# Side chains at the interface of an antibody Fv and a fungal DUF124 protein

The starting design was an antibody Fv, a pair of heavy and light variable domains, modelled against a DUF124 domain-containing protein from Penicillium. Every structure and every change in binding described here came from computation, not from measurement.

Target sequence, possibly a single domain of the protein: MPQGTGTLTSDKGRVLGQFEVEGAQYIFVGNLTGFGQSFSIPNADVTYDAADQLHKESEGFEELPMEKDQIELRLKNGVAITGGFDMPFSDSEVKKGTIVGGGGKWLKL

Starting design: VH: QVQLQQPGAELVQPGTSVRLSCKASGYTFTLREMHWVKQRPGQGLEWIGEIRAYTGSTNYNEKFKTKATLTVDKSSSTAYMQLSSLTSEDSAVYYCTRFNERYKGFDYWGQGTLVTVSA VL: DIQMTQSPASLSASVGETVTITCRASGNTNKFFAWYQQKQGKSPQLLVYNAKNLVDGVPSRFSGSESGTQYSLKINSLQPEDFGSYYCQHKDLLRATFGSGTKLELK

Predicted structure:
């Protein structure tokens, strides 16, 4: 399956990713619901079936459980962004059963 | 409390197939990759392949493409590996192991299943 | 595909000695490089990730380093529990590759 690599950050639920995909740079801009704390993912991956899935129209996330050490943002069109946090959250920061949602879109540079 | 539970041993005949199980607990199974690793007695580790638990999508080491088939059952949080056309070269310990996205490495391992293909 | 050449294949040492194990990758890596320890009869355990970072709980006498395509695991002042086998690993998005292993034995 095609894959890209990059970084993903959240500033209080406002998500910004930058990925290299097939030799080109892509920006992901989105938002999280259900979890509003900031984080950084220095080694994020994006997986897709075809690069035209990384498009400028907004796509929603599937609602998924939050974990303390990593996140998966699965877009409903089959694109997934995954990675581990540079600093894992504590139990008080991510309660058991926390569900994240939201969405975002891509910009090819 | 992450656990990957594997049967201890399987005794099988040459030319048959066997399906090895790996039951996961203590984490959200569908959010992580499961990997499989072979180790023959007194020998090193060989990566067999991986499966993304949510999609069922697989990647195989070329050496194992025709030997191993990876599947998951999401409802039981169980990963499976089928080994086909067994020979004595398939006698080994087979580990399932979880990929950790923060480490980019394998953080939890099953205890391994010893497969013995009778001579 | 990245191939890993691990050396030495075996190494005898005494408690308190300092040892170094090396792996050479056949091409460039992006720090998806790890070291594992496997004690006799046990599953492997992750020690080092991103070539240099210790997994939580791993003693500081272990250290990893990289220079170009060469990676090293150094164990300062060996303890009795450090004897066993060690494996390097490279992982990219599609594949994982282990080195052939180093058996560290008590002299």
């Amino acid at each position: 399956m095609p894959q890209g690599t990059g970084t993903l950050t959240s500033d209080k639920g406002r998500v910004l990713g930058q990925f290299e995909v097939e030799g080109a740079q892509y920006i992901f801009v989105g938002n999280l619901t259900g979890f509003g704390q900031s984080f950084s993912i220095p080694n994020a991956d994006v997986t897709y079936d075809a690069a035209d899935q990384l498009h400028k129209e907004s796509e929603g996330f599937e609602e998924l459980p939050m974990e303390k050490d990593q996140i998966e943002l699965r877009l409903k069109n089959g694109v997934a962004i995954t990675g581990g946090f540079d600093m894992p959250f504590s139990d008080s920061e991510v309660k058991k059963g926390t569900i994240v949602g939201g969405g975002g879109k891509w910009l090819k540079l | 409390q992450v656990q990957l539970q594997q049967p201890g041993a399987e005794l099988v005949q040459p030319g048959t197939s066997v399906r090895l199980s790996c039951k996961a607990s203590g984490y959200t199974f569908t959010l992580r990759e499961m990997h499989w690793v072979k180790q023959r007695p007194g020998q090193g580790l060989e990566w067999i392949g991986e499966i993304r638990a949510y999609t069922g999508s697989t990647n195989y080491n070329e050496k194992f493409k025709t030997k191993a088939t990876l599947t998951v059952d999401k409802s039981s949080s169980t990963a499976y590996m089928q080994l086909s056309s067994l020979t004595s070269e398939d006698s080994a310990v087979y580990y399932c192991t979880r990929f950790n996205e923060r480490y980019k490495g394998f953080d939890y391992w099953g205890q391994g299943t010893l497969v013995t293909v009778s001579a | 595909d990245i191939q890993m050449t691990q050396s030495p294949a075996s190494l005898s040492a005494s408690v308190g000695e300092t040892v170094t194990i090396t792996c050479r990758a056949s091409g460039n890596t992006n720090k998806f490089f790890a070291w594992y320890q496997q004690k006799q009869g046990k599953s492997p355990q992750l020690l080092v990730y991103n070539a240099k970072n210790l997994v939580d709980g791993v003693p500081s006498r272990f250290s990893g380093s990289e220079s170009g395509t060469q990676y090293s695991l150094k164990i300062n002042s060996l303890q009795p529990e450090d004897f066993g086998s060690y494996y390097c690993q490279h992982k990219d998005l599609l594949r994982a590759t282990f080195g052939s292993g180093t058996k560290l034995e008590l002299k």

Residues are numbered sequentially along each chain, without an antibody numbering scheme. Those labelled heavy or light belong to the binder.

The Fv sat on an acidic surface of strands and loops. In CDR-H1, heavy Thr28 hydrogen-bonded to target Glu67, while heavy Leu31 and Arg32 engaged the stretch from target Leu64 to Glu72. Heavy Tyr54 in CDR-H2 reached target Glu62 and Arg74. In CDR-H3, heavy Glu101, Arg102 and Lys104 met target Gln70, Pro88 and Asp45, respectively. Light Phe32 rested on target Asn43, and light Leu93 on target Gln3 and Asp45.

Each variant was built on the running best and compared with it, beginning with this design.

## 1. Heavy p.Leu31Tyr, heavy p.Asn100Asp and light p.Leu93Phe

The sequence containing heavy p.Leu31Tyr, heavy p.Asn100Asp and light p.Leu93Phe was predicted to bind more loosely, and was set aside.

Heavy Leu31 had packed against target Leu64, Pro65, Glu67 and Glu72, heavy Asn100 had grazed target Asp69, and light Leu93 had lain against target Gln3 and Asp45. The variant could not be placed reliably on the target. The larger rings may have crowded the leucine sites, or the new aspartate may have repelled target Asp69, but the effects could not be separated.

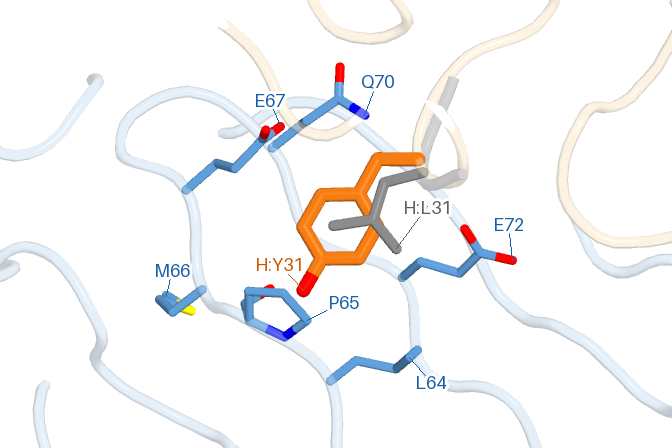
Heavy p.Leu31Tyr laid onto the earlier pose, with the old side chain gray, the new one orange, and target residues including Leu64, Pro65 and Glu67 blue. In every panel, a dashed line is a polar contact in that particular model; the text counts only contacts that most of the models share.

## 2. Heavy p.Arg32Tyr

With heavy p.Arg32Tyr included, the binder was predicted to outbind the running best, and it took over that role.

The arginine in CDR-H1 had formed salt bridges with target Glu67 and Asp69 and a hydrogen bond with Gln70. Tyrosine gave these up and packed against target Glu67 and Gln70. Exposed salt bridges compete with water and often contribute less than their charges suggest, so a broad ring lying on these side chains may have been worth more.

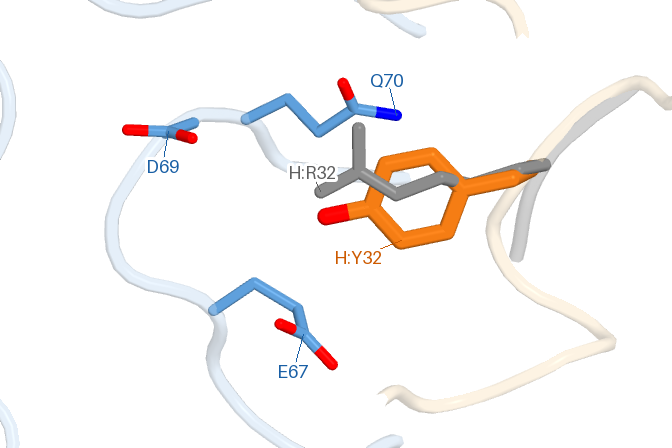
Heavy p.Arg32Tyr with target Glu67, Asp69 and Gln70.

## 3. Light p.Lys31Pro

Within the binder, light p.Lys31Pro sharply decreased the predicted affinity, and it was not kept.

This CDR-L1 lysine had no consistent contact with the target, so lost contacts did not explain why the variant lacked a dependable pose. Proline restricts the backbone and removes an amide hydrogen, which may have distorted the loop.

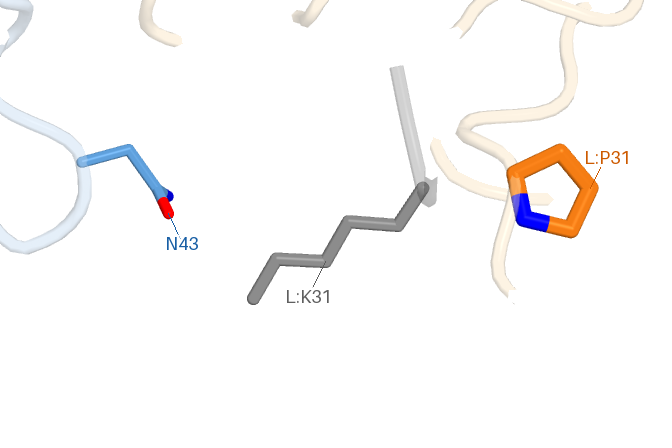
Light p.Lys31Pro with target Asn43.

## 4. Heavy p.Arg102Tyr

The binder bearing heavy p.Arg102Tyr stuck to the target far worse than the running best in the prediction, and was dropped.

The arginine in CDR-H3 had packed on target Pro88, in a loop that also carries Asp86. No trustworthy pose emerged with tyrosine. Aromatic rings often pack well on proline, but this site may have needed arginine's flexible reach or positive charge.

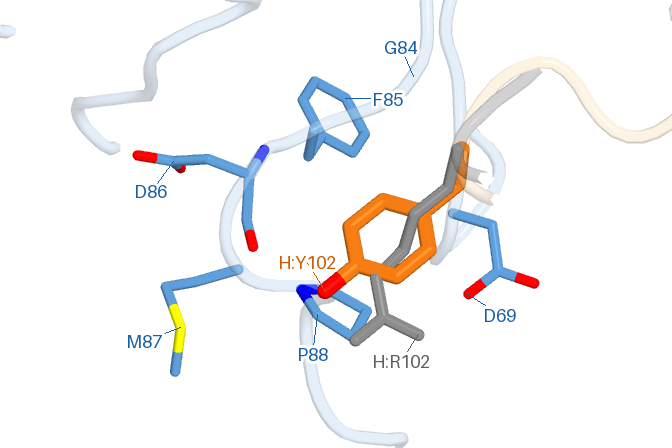
Heavy p.Arg102Tyr laid onto the earlier pose, with target Asp69 and the stretch from Gly84 to Pro88.

## 5. Heavy p.Tyr32Ile

Heavy p.Tyr32Ile probably impaired binding severely, according to the model, and the tyrosine stayed.

The ring had covered target Glu67 and Gln70, whereas isoleucine left the binding position uncertain. Isoleucine is hydrophobic but shorter and branched near the backbone, suggesting that reach and shape mattered more here than greasiness.

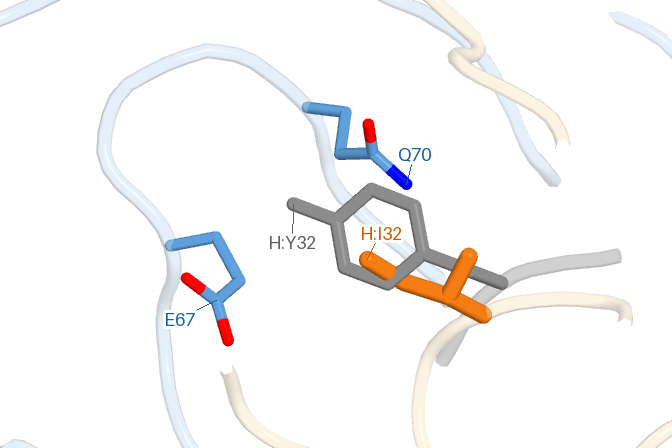
Heavy p.Tyr32Ile with target Glu67 and Gln70.

## 6. Heavy p.Tyr32Ala

Introducing heavy p.Tyr32Ala brought a steep decline in predicted binding, and the running best stood.

Alanine offered only a methyl group where the ring had met target Glu67 and Gln70, and the complex again had no settled pose. As with isoleucine, the side chain was probably too short to supply that packing.

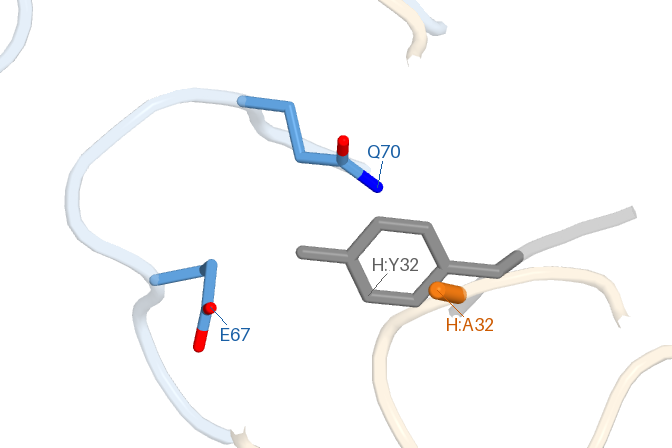
Heavy p.Tyr32Ala with target Glu67 and Gln70.

## 7. Heavy p.Leu31Tyr

The sequence containing heavy p.Leu31Tyr alone was predicted to bind far more loosely, and was discarded.

Leucine had nestled against target Leu64, Pro65 and Glu67, with its backbone hydrogen-bonded to Gln70. With tyrosine, no reliable complex was found. This isolated one replacement from the first variant, although on a different background, and suggested that the site suited a compact aliphatic group better than a long ring.

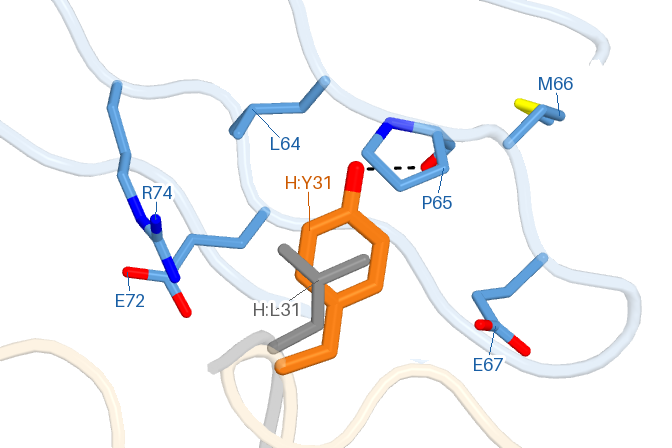
Heavy p.Leu31Tyr with target residues including Leu64, Pro65 and Glu67.

## 8. Heavy p.Ser57Phe

With heavy p.Ser57Phe included, the binder was expected to fall far short of the running best, so serine was retained.

This CDR-H2 serine had only brushed target Met1, and the phenylalanine variant could not be positioned with confidence. So faint a contact hardly accounted for the result, though the ring may have lacked room.

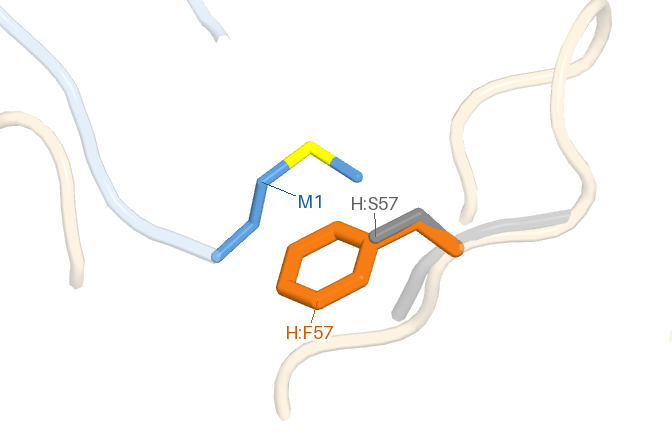
Heavy p.Ser57Phe laid onto the earlier pose, with target Met1.

## 9. Heavy p.Glu33Trp, p.Ala53Ser and p.Glu101His

Within the heavy chain, p.Glu33Trp, p.Ala53Ser and p.Glu101His together greatly increased the predicted affinity, and all three entered the running best.

Heavy Glu33 in CDR-H1 had made no lasting contact, whereas tryptophan hydrogen-bonded to target Glu72 and packed on Glu72 and Thr82, both in strands. Heavy Glu101 had sat near the like charge of target Asp45. Histidine removed that pairing, kept the backbone hydrogen bond to target Gln70 and the packing on Gln70 and Gly83, and added Thr82. Neither alanine nor serine at heavy position 53 touched the target consistently.

Elsewhere, heavy Arg52 gained a hydrogen bond to target Thr47, heavy Tyr54 packed on target Glu62, and heavy Arg102 on target Asp69. Heavy Thr28 lost its bonds to target Glu67, and light Phe32 left target Asn43. Exchanging two acids for rings plausibly eased repulsion and filled space, but no single replacement could be credited.

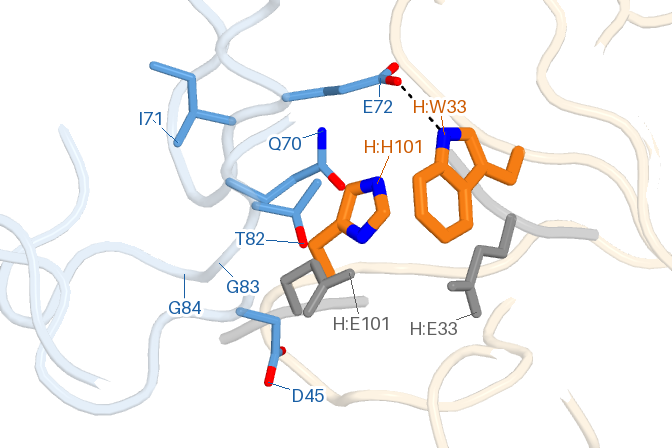
Heavy p.Glu101His and p.Glu33Trp with target residues including Asp45, Gln70, Glu72 and Thr82.

## 10. Heavy p.Lys104Arg

The binder bearing heavy p.Lys104Arg was predicted to hold the target less well than the running best, and was not adopted.

Lysine had made a salt bridge with target Asp45 and a hydrogen bond to the backbone of Asn43. Arginine kept the bridge but merely packed on target Asn43. Hydrogen bonds appeared from heavy Thr28 to target Glu67 and from light Asp92 to target Gln3, yet heavy Trp33 lost its hold on target Glu72 and Thr82. The bulkier cation may have shifted the Fv, despite conserving the charge.

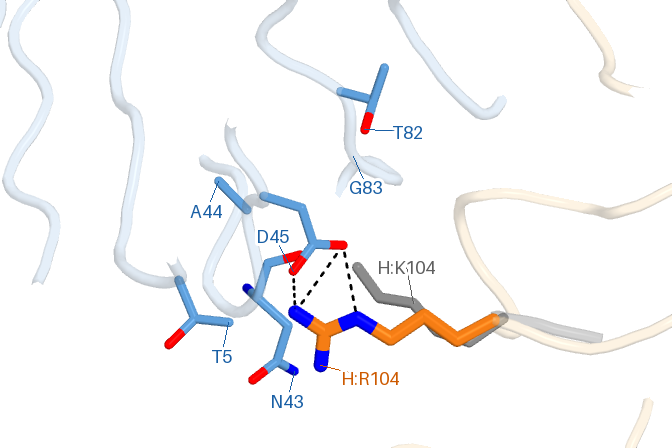
Heavy p.Lys104Arg with target residues including Asn43 and Asp45.

## 11. Heavy p.Arg52Trp

Heavy p.Arg52Trp probably weakened binding greatly, by the computed comparison, and was left behind.

The arginine in CDR-H2 had hydrogen-bonded to target Thr47 on a strand. The tryptophan variant gave no credible pose. A rigid, neutral indole may have been unable to reproduce the reach of that slender, charged donor.

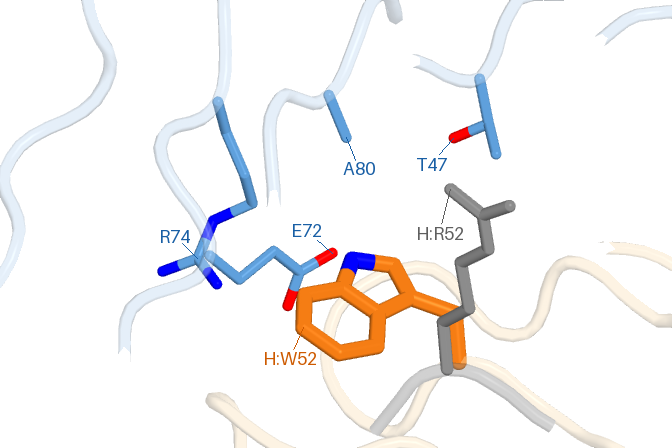
Heavy p.Arg52Trp laid onto the earlier pose, with target Thr47, Glu72, Arg74 and Ala80.

## 12. Light p.Leu94Phe

Introducing light p.Leu94Phe produced a decline in predicted binding, so leucine remained.

This CDR-L3 leucine had packed on target Met1. Phenylalanine touched both Met1 and Gln3 of the target, and heavy Thr28 gained packing on target Pro65. These added contacts did not explain the decline, a reminder that touching more need not mean fitting better.

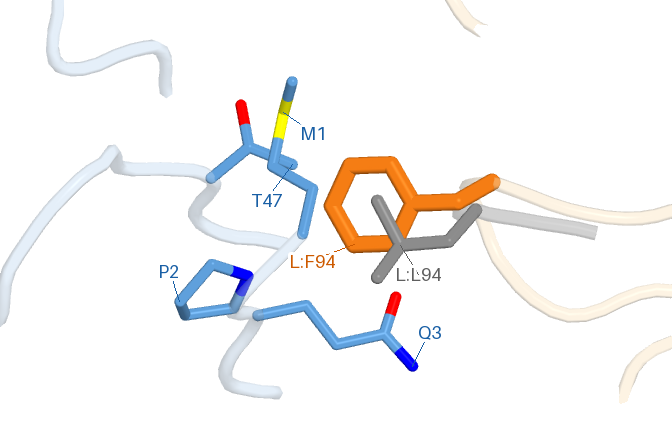
Light p.Leu94Phe with target Met1, Pro2, Gln3 and Thr47.

## 13. Heavy p.Thr30Glu, p.Leu31Tyr and p.His101Ser

The sequence containing heavy p.Thr30Glu, p.Leu31Tyr and p.His101Ser bound much more loosely in the prediction, and was set aside.

The backbones of heavy Thr30 and Leu31 had hydrogen-bonded to target Arg74 and Gln70, respectively, and heavy His101 had packed on target Gln70, Thr82 and Gly83. The variant's placement was unresolved. Tyrosine at heavy position 31 had already fared badly alone, so the costs of adding an acid and removing the histidine ring remained unknown.

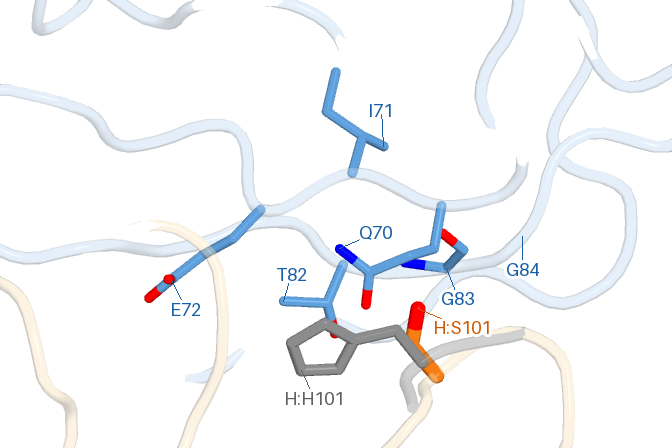
Heavy p.His101Ser laid onto the earlier pose, with target residues including Gln70, Thr82 and Gly83.

## 14. Heavy p.Tyr32His, heavy p.Arg102Glu and light p.Leu93Arg

With heavy p.Tyr32His, heavy p.Arg102Glu and light p.Leu93Arg included, the binder was predicted to trail the running best badly, and none was kept.

Heavy Tyr32 had covered target Glu67 and Gln70. Heavy Arg102 had packed on target Asp69, Gly84 and Pro88 and hydrogen-bonded to the Phe85 backbone. Light Leu93 had lain on target Gln3, Asp45 and Thr47. No firm pose survived. Reversing a charge beside target Asp69 was a plausible cause, but so were the smaller ring and the loss of leucine packing.

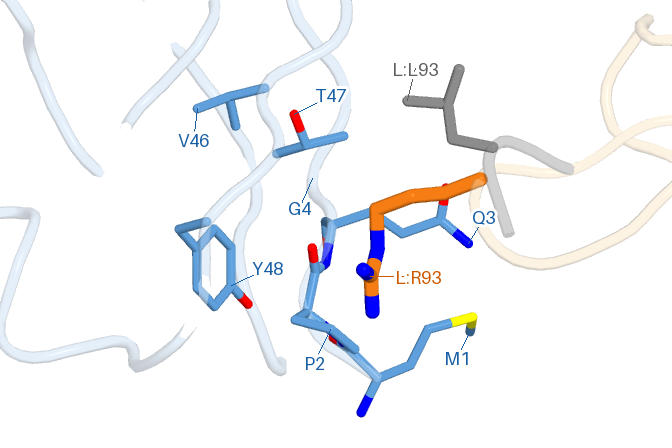
Light p.Leu93Arg laid onto the earlier pose, with target residues including Gln3, Val46 and Thr47.

## 15. Heavy p.Asn100His

Within the binder, heavy p.Asn100His increased the predicted affinity, giving a new running best.

The asparagine in CDR-H3 had only skimmed target Asp69 and Gln70. Histidine hydrogen-bonded to the former and packed on the latter, while heavy Tyr32 gained a hydrogen bond to target Glu67. The imidazole probably bridged a small gap, offering a donor to the acid and a flat face to the glutamine.

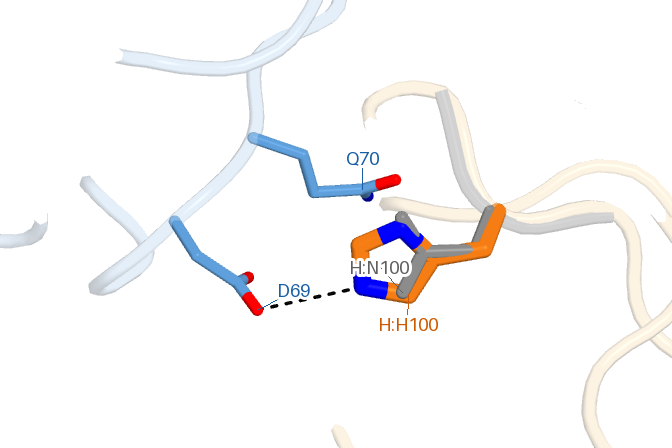
Heavy p.Asn100His with target Asp69 and Gln70.

## 16. Heavy p.Arg102Tyr

The binder bearing heavy p.Arg102Tyr was modelled as sticking far worse than the running best, which stayed unchanged.

Arginine had stretched across target Asp69, Gly84 and Pro88 and bonded to the Phe85 backbone. Tyrosine again yielded no dependable pose. The same result on two backgrounds strengthened the inference that this loop favored a long, flexible cation.

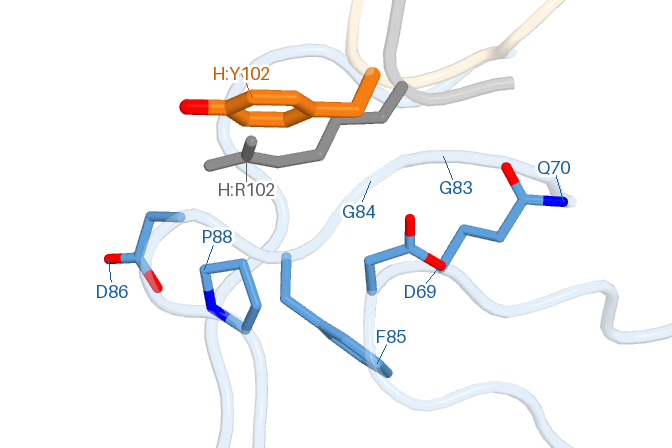
Heavy p.Arg102Tyr with target residues including Asp69, Gly84, Phe85 and Pro88.

## The final design and the target's preferences

The best design overall was variant 15, carrying heavy p.Arg32Tyr, p.Glu33Trp, p.Ala53Ser, p.Asn100His and p.Glu101His with an unchanged light chain. Its interface was modelled with confidence, and it was predicted to bind far better than the starting design.

Final design: VH: QVQLQQPGAELVQPGTSVRLSCKASGYTFTLYWMHWVKQRPGQGLEWIGEIRSYTGSTNYNEKFKTKATLTVDKSSSTAYMQLSSLTSEDSAVYYCTRFHHRYKGFDYWGQGTLVTVSA VL: DIQMTQSPASLSASVGETVTITCRASGNTNKFFAWYQQKQGKSPQLLVYNAKNLVDGVPSRFSGSESGTQYSLKINSLQPEDFGSYYCQHKDLLRATFGSGTKLELK

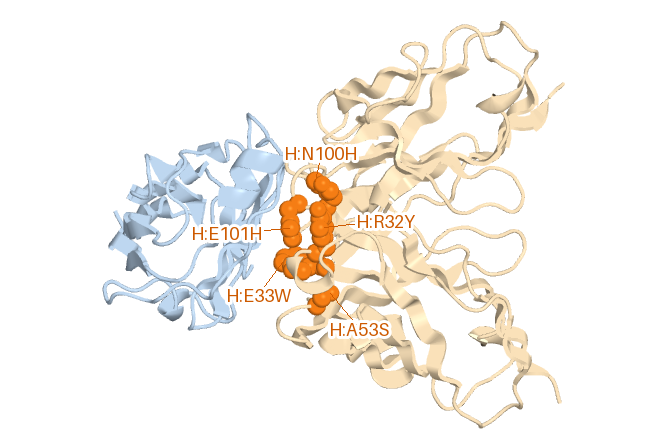
The whole final complex, with the target pale blue, the binder pale orange and the side chains that differ from the start as orange spheres.

The predictions favored rings able to donate hydrogen bonds over the target's Glu67, Asp69, Gln70, Glu72 and Thr82. Tyrosine at heavy position 32 and histidine at heavy position 100 each helped alone, while heavy Trp33 and His101 were supported only as part of a group.

Around this center, they favored keeping heavy Arg52 at target Thr47, heavy Arg102 along the loop bearing target Phe85 and Pro88, and heavy Lys104 at target Asn43 and Asp45. Leucine was preferred at heavy position 31, beside target Leu64 and Glu67, and at light position 94. Light Leu93 also contributed packing, although it was never replaced alone.

The predictions disfavored aromatic replacements at heavy positions 31, 52, 57 and 102 and light position 94, as well as isoleucine or alanine at heavy position 32, arginine at heavy position 104 and proline at light position 31. They also leaned against acids facing this acidic surface, though that evidence came only from combined replacements.